The surface that this nanobody covered on 4-carboxymuconolactone decarboxylase from Flavobacteriaceae was made of short helical stretches and their adjoining loops, with charged side chains set among hydrophobic ones and exposed backbone. Every structure and binding outcome described here came from computation, and nothing was measured experimentally.

Target sequence: MVGEDTFDRGMYVRRTVLGDAHVDRANGNKNEFNTDFQEFISHYAWGEIWTRPGLPKHSRSLITLAMLIPLNKKAEFKMHVKAAFNNGVTKDEIKEVILQSGIYCGLPAANDAMHSAEEVFTDLGIEY

Starting nanobody sequence: EVQLVESGGGLVQAGGSLRLSCVASGITIETNTLAWYRQPPGNERDWVATIIGQQTFYADSVKGRFTVSRDNAKNTLYLQMNSLEPEDTATYYCWDTDTKIWGQGTLVTVSS

In silico complex, binder last:
Amino acid sequence: MVGEDTFDRGMYVRRTVLGDAHVDRANGNKNEFNTDFQEFISHYAWGEIWTRPGLPKHSRSLITLAMLIPLNKKAEFKMHVKAAFNNGVTKDEIKEVILQSGIYCGLPAANDAMHSAEEVFTDLGIEY
Amino acid sequence: EVQLVESGGGLVQAGGSLRLSCVASGITIETNTLAWYRQPPGNERDWVATIIGQQTFYADSVKGRFTVSRDNAKNTLYLQMNSLEPEDTATYYCWDTDTKIWGQGTLVTVSS
């Protein structure tokens, strides 16, 4: 069972990676049905895993992007493309992850990921 | 309430420099993705620069002349504009990509 210190560290990391606006929107959308799930995310993902010293956050973002491509979770992938920039991942590195995924996850999934990444760049005003 | 307030615009001669400021309230500059846009007279808004995390991105037309930065202690975004040209004349806007809030703009006029 994770403690309050882990939750606080998790929330700090979550805000650093995803941005305050995203976390505030998620908190504003909390309700009786989803609160336990939101707390589970903050404790387990952000407090326990993302805080581990074994991989830097940069590497964790690359891994997360790669795992999301074959899961066909467009909204989650797009959120993590934006978040990856906060962790020092470059546009070129995102391209490399998608290229690699074409080999190991299949071209249809990688093609969708390429389009999703381009949507994020457009939303942020970033030339590509 | 999220608010972005730009300042530092004015009249400057070609070749000159200006530093624009965007003071934010209701958000934290350090953790949000922020951008500068500009709207030349009679034209649409054009992207100028984006800062996300510690990375910066620039439109080709301003690379090497403009620098975006932030001061987290003052919750302020900056745009340092050097080697200004008449085509840089525009109203410059600060934009928070996360909340979709625009500032009210600051006019920069570059005279030949």

Residues were numbered sequentially along each chain, with no antibody numbering scheme. In the starting model, the binder's CDR1 reached target Asp20 through Thr31 and target Leu124 through Thr33. In CDR2, Ile52 and Phe57 lay against a patch formed by target Lys82, Phe85 and Ile126, while Thr50, Gly53 and Gln55 made hydrogen bonds around it. In CDR3, Thr97 rested on target Leu124, and Asp98 formed a salt bridge with target Lys82. Framework Trp47 covered the target loop from Gly125 to Glu127. Each mutant was built from and compared with the parent, meaning the best design at that point.

## Mutant 1: T97N and T99D

The paired CDR3 mutations T97N and T99D were predicted to stabilize the complex greatly. Binder Thr97 had offered only packing against target Leu124, whereas Asn97 hydrogen-bonded to target Lys82 and to both the side chain and backbone of target Asp123. An amide can donate and accept hydrogen bonds, which suits a site between oppositely charged residues. Binder Thr99 had made no lasting contact, and Asp99 only grazed target Ala21.

Elsewhere, binder Lys100 gained a salt bridge with target Asp123, and binder Trp47 lost its hydrogen bond to the backbone of target Gly125. The new contacts clustered around position 97, but the gain could not be divided between the mutations. Both were carried forward in the new parent.

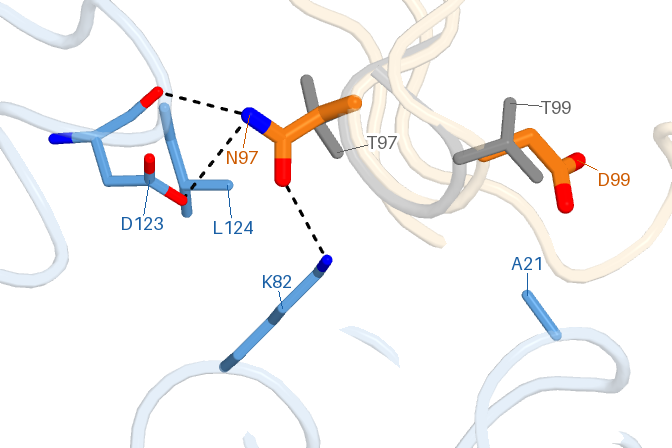
T97N and T99D are shown with target Ala21, Lys82, Asp123 and Leu124, with old side chains in gray, new ones in orange and target residues in blue. Each close-up shows one of several predicted models, with close polar atoms joined by dashes; the text goes by what most predictions agree on, which may be fewer bonds.

## Mutant 2: F57Y

F57Y, in CDR2, was predicted to weaken binding. Like the phenylalanine it replaced, Tyr57 lay against target Phe85 and Ile126, and it also reached target Lys91, but its hydroxyl found no hydrogen-bond partner on the target. Binder Thr31 gave up its hydrogen bond and packing with target Asp20 and met Thr16 instead. The backbone of binder Gly53 lost its hydrogen bond to target Asn86, while binder Gln55 gained packing with target Phe85 and Thr90. These scattered changes suggested that the binder had shifted to accommodate the hydroxyl. The parent kept Phe57.

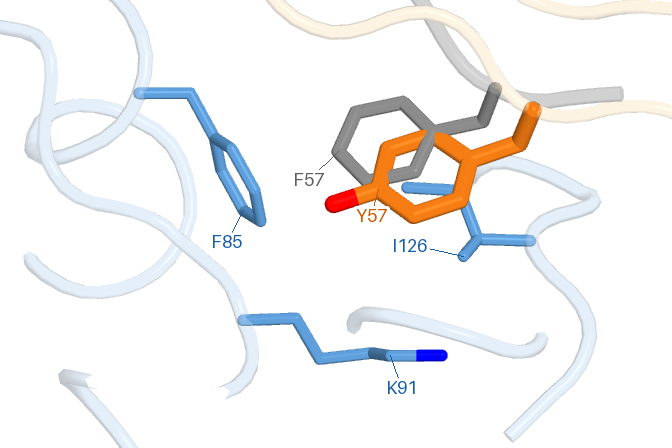
F57Y is shown beside target Phe85, Lys91 and Ile126.

## Mutant 3: N97K

A large predicted loss followed N97K in CDR3. The mutant could not be placed reliably on the target, so its contacts were unknown. In the parent, Asn97 had linked target Lys82 and Asp123. Lysine might in principle pair with the aspartate, but it is longer, cannot accept a hydrogen bond through its side chain, and would bring a positive charge close to Lys82. Any of these could have contributed, and Asn97 was retained.

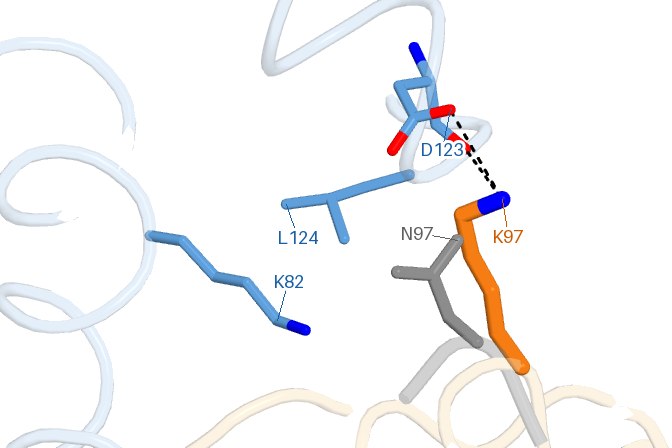
N97K is shown with target Lys82, Asp123 and Leu124.

## Mutant 4: N97R

N97R was expected to reduce affinity sharply. No dependable model of the complex emerged to replace the hydrogen bonds from Asn97 to target Lys82 and Asp123. Arginine shares the length and charge of lysine, so the two results together suggested that this position needed a compact, neutral side chain, even with an acidic target residue close by. The parent was unchanged.

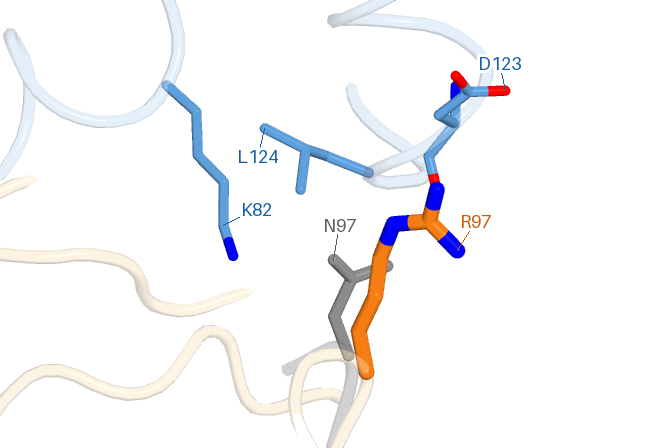
N97R is shown among target Lys82, Asp123 and Leu124.

## Mutant 5: T28N

The CDR1 mutation T28N was predicted to be harmless, though it brought no benefit. Binder Thr28 had only brushed target Asp20, and Asn28 made no persistent contact with the target. Exchanging one small polar residue for another at the rim of the interface apparently mattered little, and the mutation was not adopted.

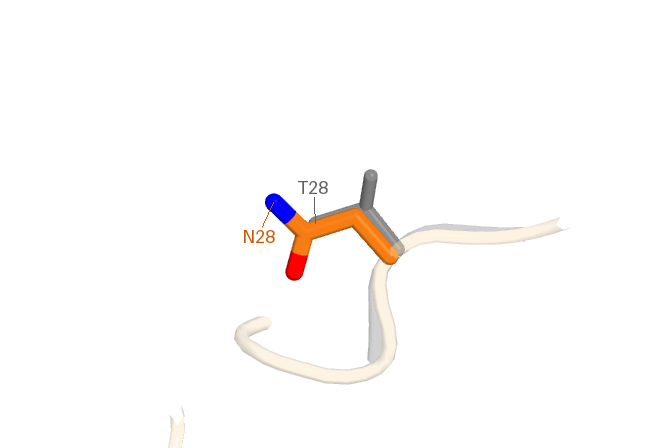
T28N is shown with no target residue near enough to be drawn.

## Mutant 6: D99N

D99N, in CDR3, was predicted to destabilize the complex. Aspartate and asparagine both made only glancing contact with target Ala21, and the sole change elsewhere was added packing between binder Gln55 and target Gly88. The contacts therefore did not explain the result. Because the side chains are nearly the same shape, the negative charge may have mattered, perhaps through longer-range attraction to basic target residues such as Arg25. Asp99 stayed.

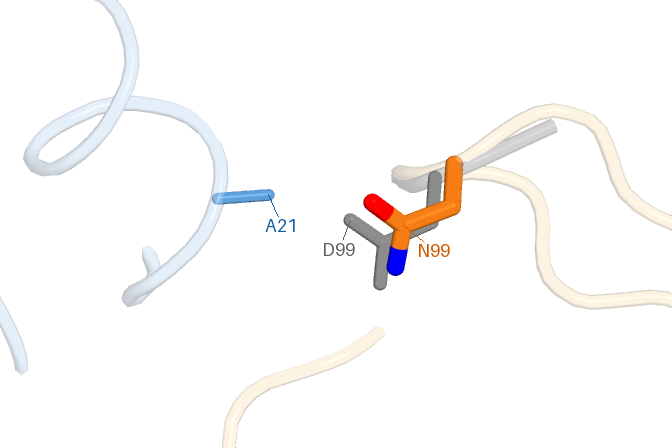
D99N is shown next to target Ala21.

## Mutant 7: T28R and Q55M

Combining T28R in CDR1 with Q55M in CDR2 was predicted to be very harmful. The binder's position on the target became too uncertain for contacts to be assigned. In the parent, Thr28 had been marginal, but Gln55 had hydrogen-bonded to the backbone of target Phe85 and Val89. Methionine has a similar reach without the amide needed for those bonds, making it the likelier cause, although a cost from Arg28 could not be excluded. Neither mutation was kept.

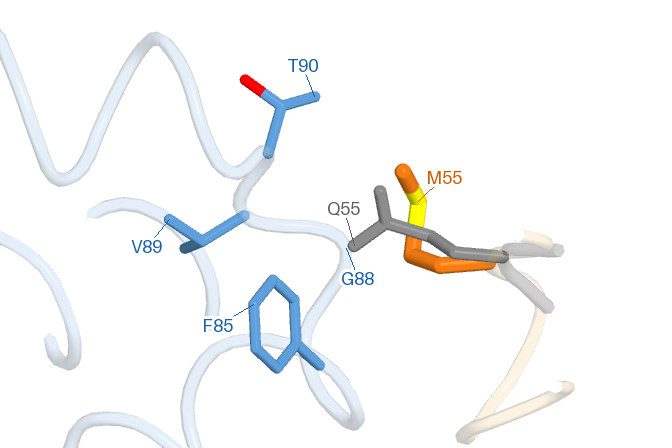
Q55M is shown with target Phe85, Gly88, Val89 and Thr90.

## Mutant 8: T28S

T28S left predicted binding essentially unchanged. Removing the methyl group from this CDR1 residue was accompanied by loss of its faint contact with target Asp20, and Ser28 formed no stable replacement. As with asparagine, the result suggested that small polar residues were interchangeable here. The parent retained Thr28.

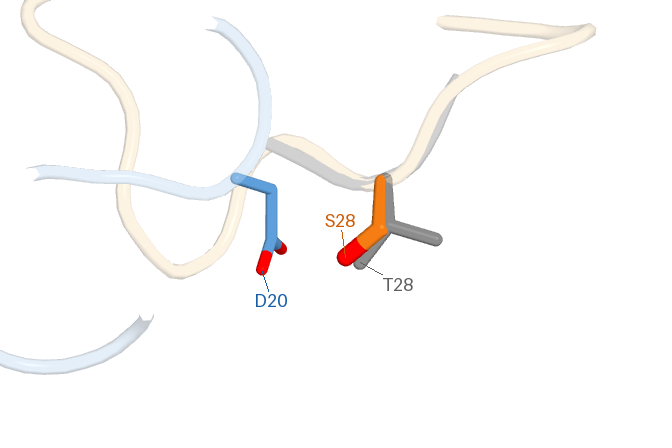
T28S is shown near target Asp20.

## Mutant 9: I52Y and Q55M

The CDR2 mutations I52Y and Q55M together were predicted to weaken binding severely, and no trustworthy bound arrangement was obtained. Binder Ile52 had fitted against target Lys82 and Phe85, where a larger aromatic ring may have lacked room. Methionine at position 55 again removed the amide that had bonded to the target backbone at Phe85 and Val89. Q55M was common to mutants 7 and 9 but was not tested alone, so the individual effects remained unresolved. Both mutations were discarded.

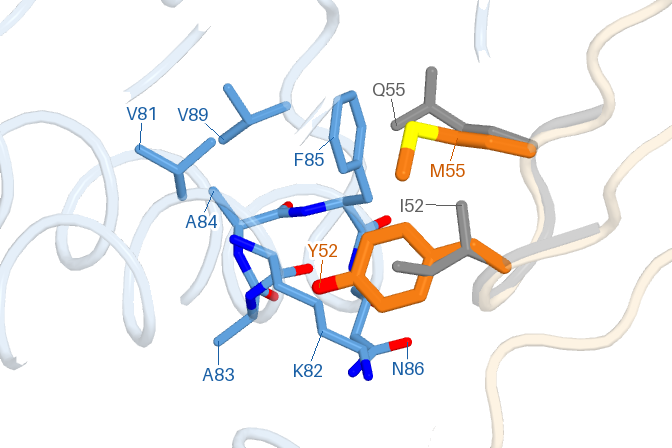
I52Y and Q55M, with the mutant laid onto the parent's pose, are shown beside target residues including Lys82, Phe85, Asn86 and Val89.

## Mutant 10: F57L

Shrinking the CDR2 side chain with F57L gave a predicted loss. Leu57 still met target Ile126 but no longer reached target Phe85, and new packing between binder Gln55 and target Gly88 evidently did not compensate. Taken with F57Y, this suggested that the patch favored a ring broad enough to span both hydrophobic residues, without an added polar tip. Phe57 remained in the parent.

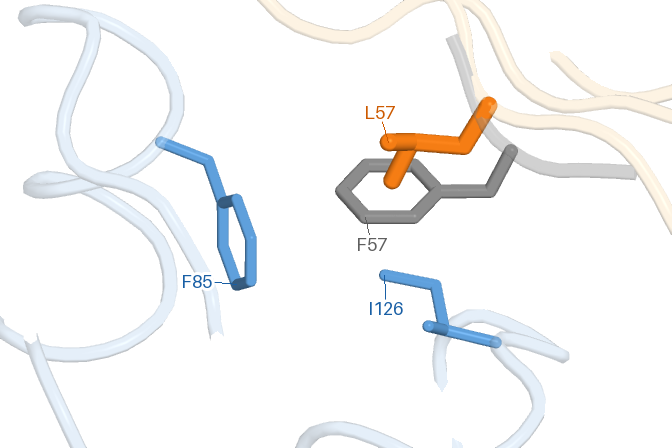
F57L is shown with target Phe85 and Ile126.

## Mutant 11: N32Y

N32Y, in CDR1, was expected to enhance affinity. Binder Asn32 had made no sustained contact, whereas Tyr32 settled against target Ala21. The small side chain of alanine leaves room for a ring to lie close to a helix, and covering that surface plausibly supplied the gain. The neighboring binder Thr31 lost a hydrogen bond to the backbone of target Asp20, apparently an acceptable cost. This mutant became the parent.

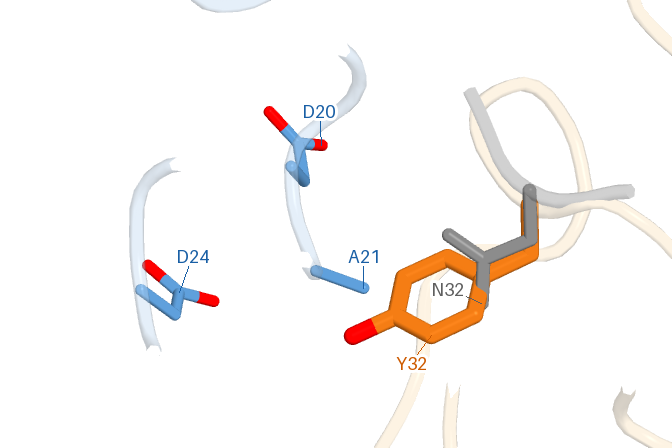
N32Y is shown alongside target Asp20, Ala21 and Asp24.

## Mutant 12: G53N

Adding a side chain to CDR2 with G53N was predicted to be harmful. Binder Gly53 had hydrogen-bonded to target Asn86 through its own backbone. Asn53 instead bonded to the backbone of Asn86 and rested against that residue, while binder Ile52 exchanged its contact with target Lys82 for one with Leu124. Glycine may have allowed a close approach or a loop conformation that a side chain disturbed, despite the new contacts. Gly53 was preserved.

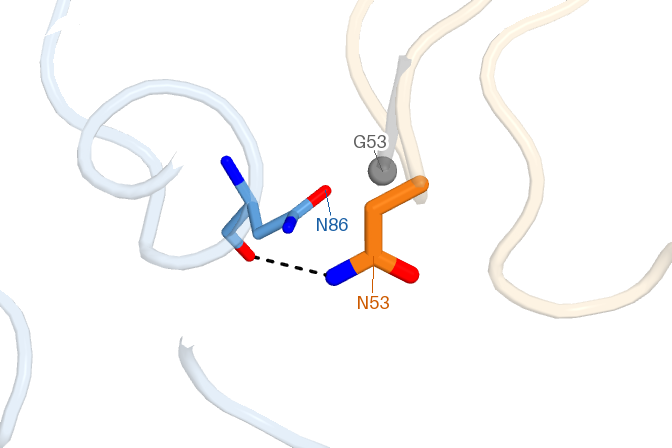
G53N is shown beside target Asn86.

## Mutant 13: T31R

T31R, in CDR1, was predicted to strengthen binding. Binder Thr31 had hydrogen-bonded to target Asp20 and lain against it. Arg31 kept that packing, formed a salt bridge and a backbone-to-backbone hydrogen bond with Asp20, and extended to lie against target Arg15. Binder Tyr32 also gained contact with Asp20. A long, positive side chain thus appeared to complement the carboxylate while covering more surface, even with a target arginine nearby. The mutation was carried forward in the new parent.

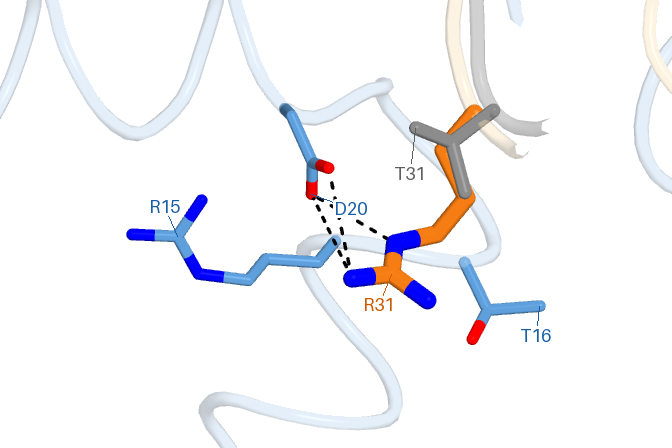
T31R is shown with target Arg15, Thr16 and Asp20.

## Mutant 14: R31D and G53F

R31D in CDR1 and G53F in CDR2 were together predicted to destabilize the complex markedly. Asp31 still touched target Asp20, but the salt bridge gave way to a close approach of negative charges, and the backbone hydrogen bond and the contact with target Arg15 disappeared. Phe53 leaned on target Asn86 without the hydrogen bond that glycine had made.

Packing was also lost between binder Tyr32 and target Asp20, binder Thr33 and target Lys82, and binder Gln55 and target Gly88. Charge repulsion and crowding were both plausible causes, and their shares could not be separated. The parent was kept.

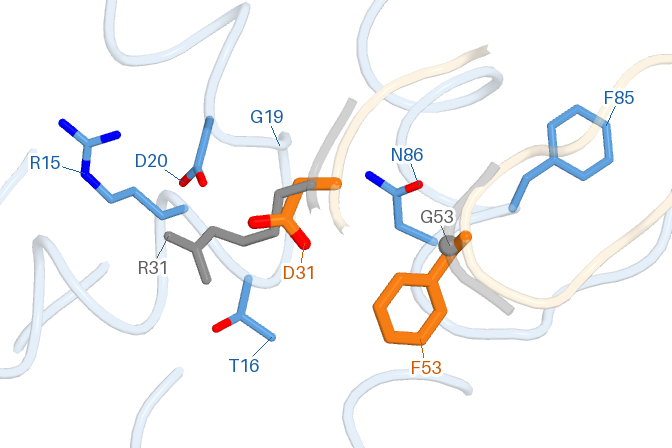
R31D and G53F are shown with target residues including Arg15, Asp20, Phe85 and Asn86.

## Mutant 15: R31L and D98Y

The combination of R31L in CDR1 and D98Y in CDR3 was expected to reduce affinity greatly, and it yielded no reliable model of the complex. In the parent, Arg31 had paired with target Asp20. Binder Asp98 had paired with target Lys82, lain against Ala21 and hydrogen-bonded to Arg25 through its backbone. Neither uncharged replacement could form a salt bridge, which offered a likely explanation without showing which mutation mattered more. Neither was adopted.

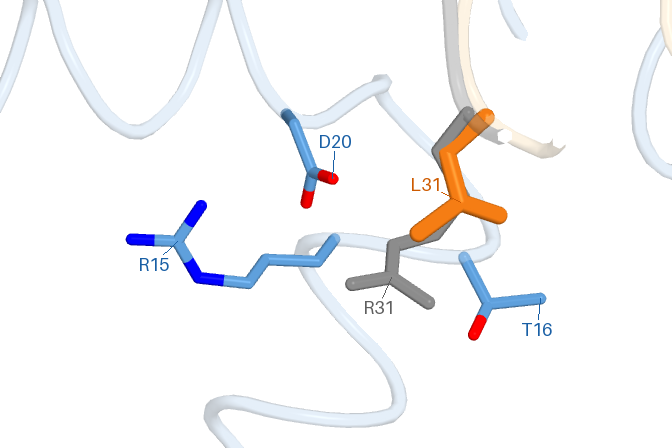
R31L is shown near target Arg15, Thr16 and Asp20.

## Mutant 16: D98L

On its own, D98L in CDR3 produced a large predicted loss, leaving the binder without a well-defined position on the target. Leucine is broadly similar to aspartate in shape, but it cannot pair with target Lys82 and would put a nonpolar group near both that residue and Arg25. With Arg31 intact, this mutant isolated the importance of Asp98, most probably its carboxylate, and agreed with the result for the mutant containing D98Y. Asp98 was retained.

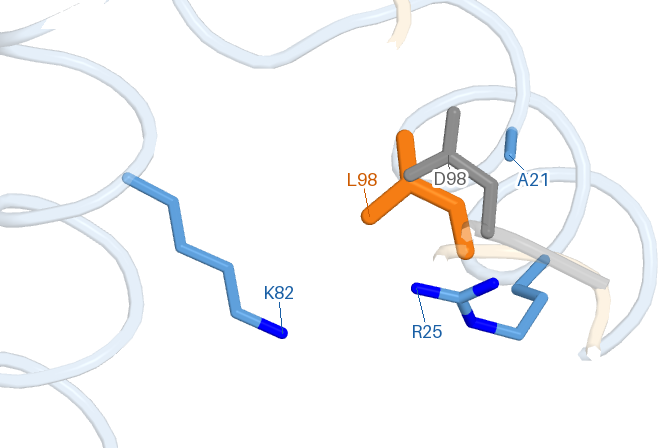
D98L is shown among target Ala21, Arg25 and Lys82.

## Mutant 17: Y32R

Y32R, in CDR1, was predicted to weaken binding substantially. Binder Tyr32 had covered target Asp20 and Ala21, whereas Arg32 only skimmed Ala21 and formed no salt bridge with the nearby Asp20 or Asp24. Binder Asp99 did gain a salt bridge with target Arg25, but this did not offset the change. Since asparagine had also made little contact here, the position appeared to reward the broad face of a ring more than polarity or charge. The parent kept Tyr32.

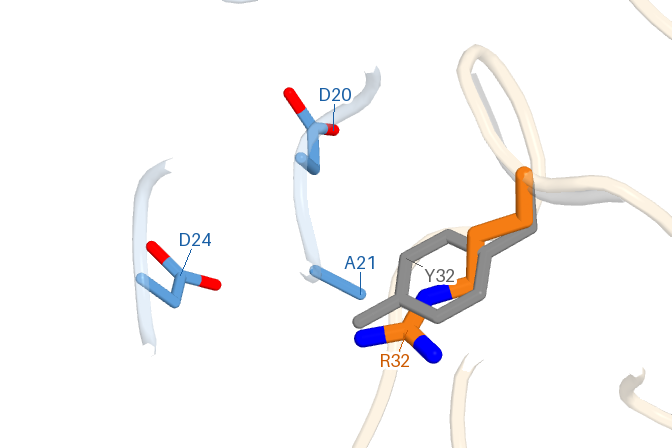
Y32R is shown with target Asp20, Ala21 and Asp24.

## Mutant 18: I52H and Q55W

The CDR2 pair I52H and Q55W was predicted to be strongly harmful, and the binder could not be positioned with any certainty. Histidine put a polar ring where Ile52 had made nonpolar contact with target Lys82 and Phe85. Tryptophan put a bulky ring where Gln55 had fitted against target Gly88 and bonded to the backbone of Phe85 and Val89. Either could have disrupted the fit, and both were discarded.

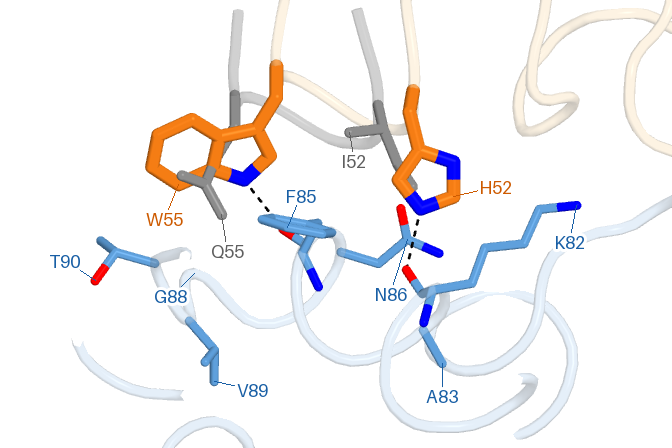
I52H and Q55W are shown with target residues including Lys82, Phe85, Asn86, Gly88 and Val89.

## The final design and the target's preferences

The best design overall was mutant 13, which carried T31R, N32Y, T97N and T99D. It was predicted to bind far more strongly than the starting nanobody, and its interface was modelled with confidence.

Final nanobody sequence: EVQLVESGGGLVQAGGSLRLSCVASGITIERYTLAWYRQPPGNERDWVATIIGQQTFYADSVKGRFTVSRDNAKNTLYLQMNSLEPEDTATYYCWDNDDKIWGQGTLVTVSS

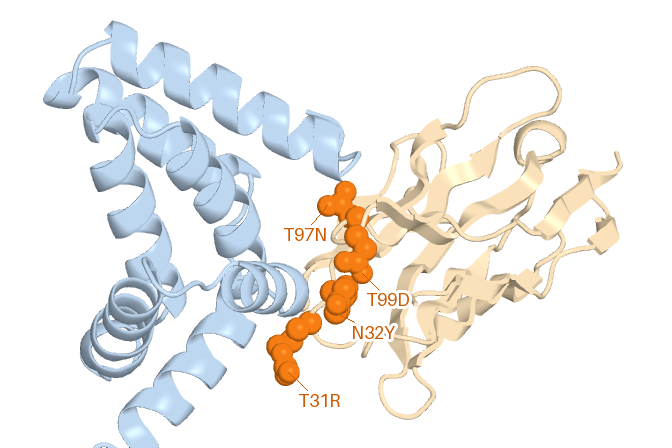
The whole final complex is shown with the target in pale blue, the binder in pale orange and the side chains that differ from the start as orange spheres.

In CDR1, the predictions favored a long, positive residue at position 31 to pair with target Asp20, and an aromatic ring at 32 to cover target Asp20 and Ala21. Position 28 contributed little and tolerated small polar residues. In CDR3, they favored a compact, neutral amide at 97 between target Lys82 and Asp123, and a carboxylate at 98 to pair with Lys82. Aspartate was preferred to asparagine at 99 for reasons the contacts did not reveal. Binder Lys100 also paired with target Asp123, though it was never varied.

In CDR2, the predictions favored the starting residues: glycine at 53 beside target Asn86, and phenylalanine at 57 across target Phe85 and Ile126. Aliphatic Ile52 and the backbone-binding amide of Gln55 also seemed worth preserving, although they were only changed in double mutants.

The predictions argued against long basic residues at 97, arginine at 32, removal of the charge at 98 or 99, a side chain at 53, and a smaller or hydroxylated residue at 57. Less directly, they disfavored an acidic residue at 31 and bulky rings at 52 or 55. Overall, they favored a binder that matched the charges of target Asp20, Lys82 and Asp123 from positions able to reach them, while keeping a close hydrophobic fit around target Phe85.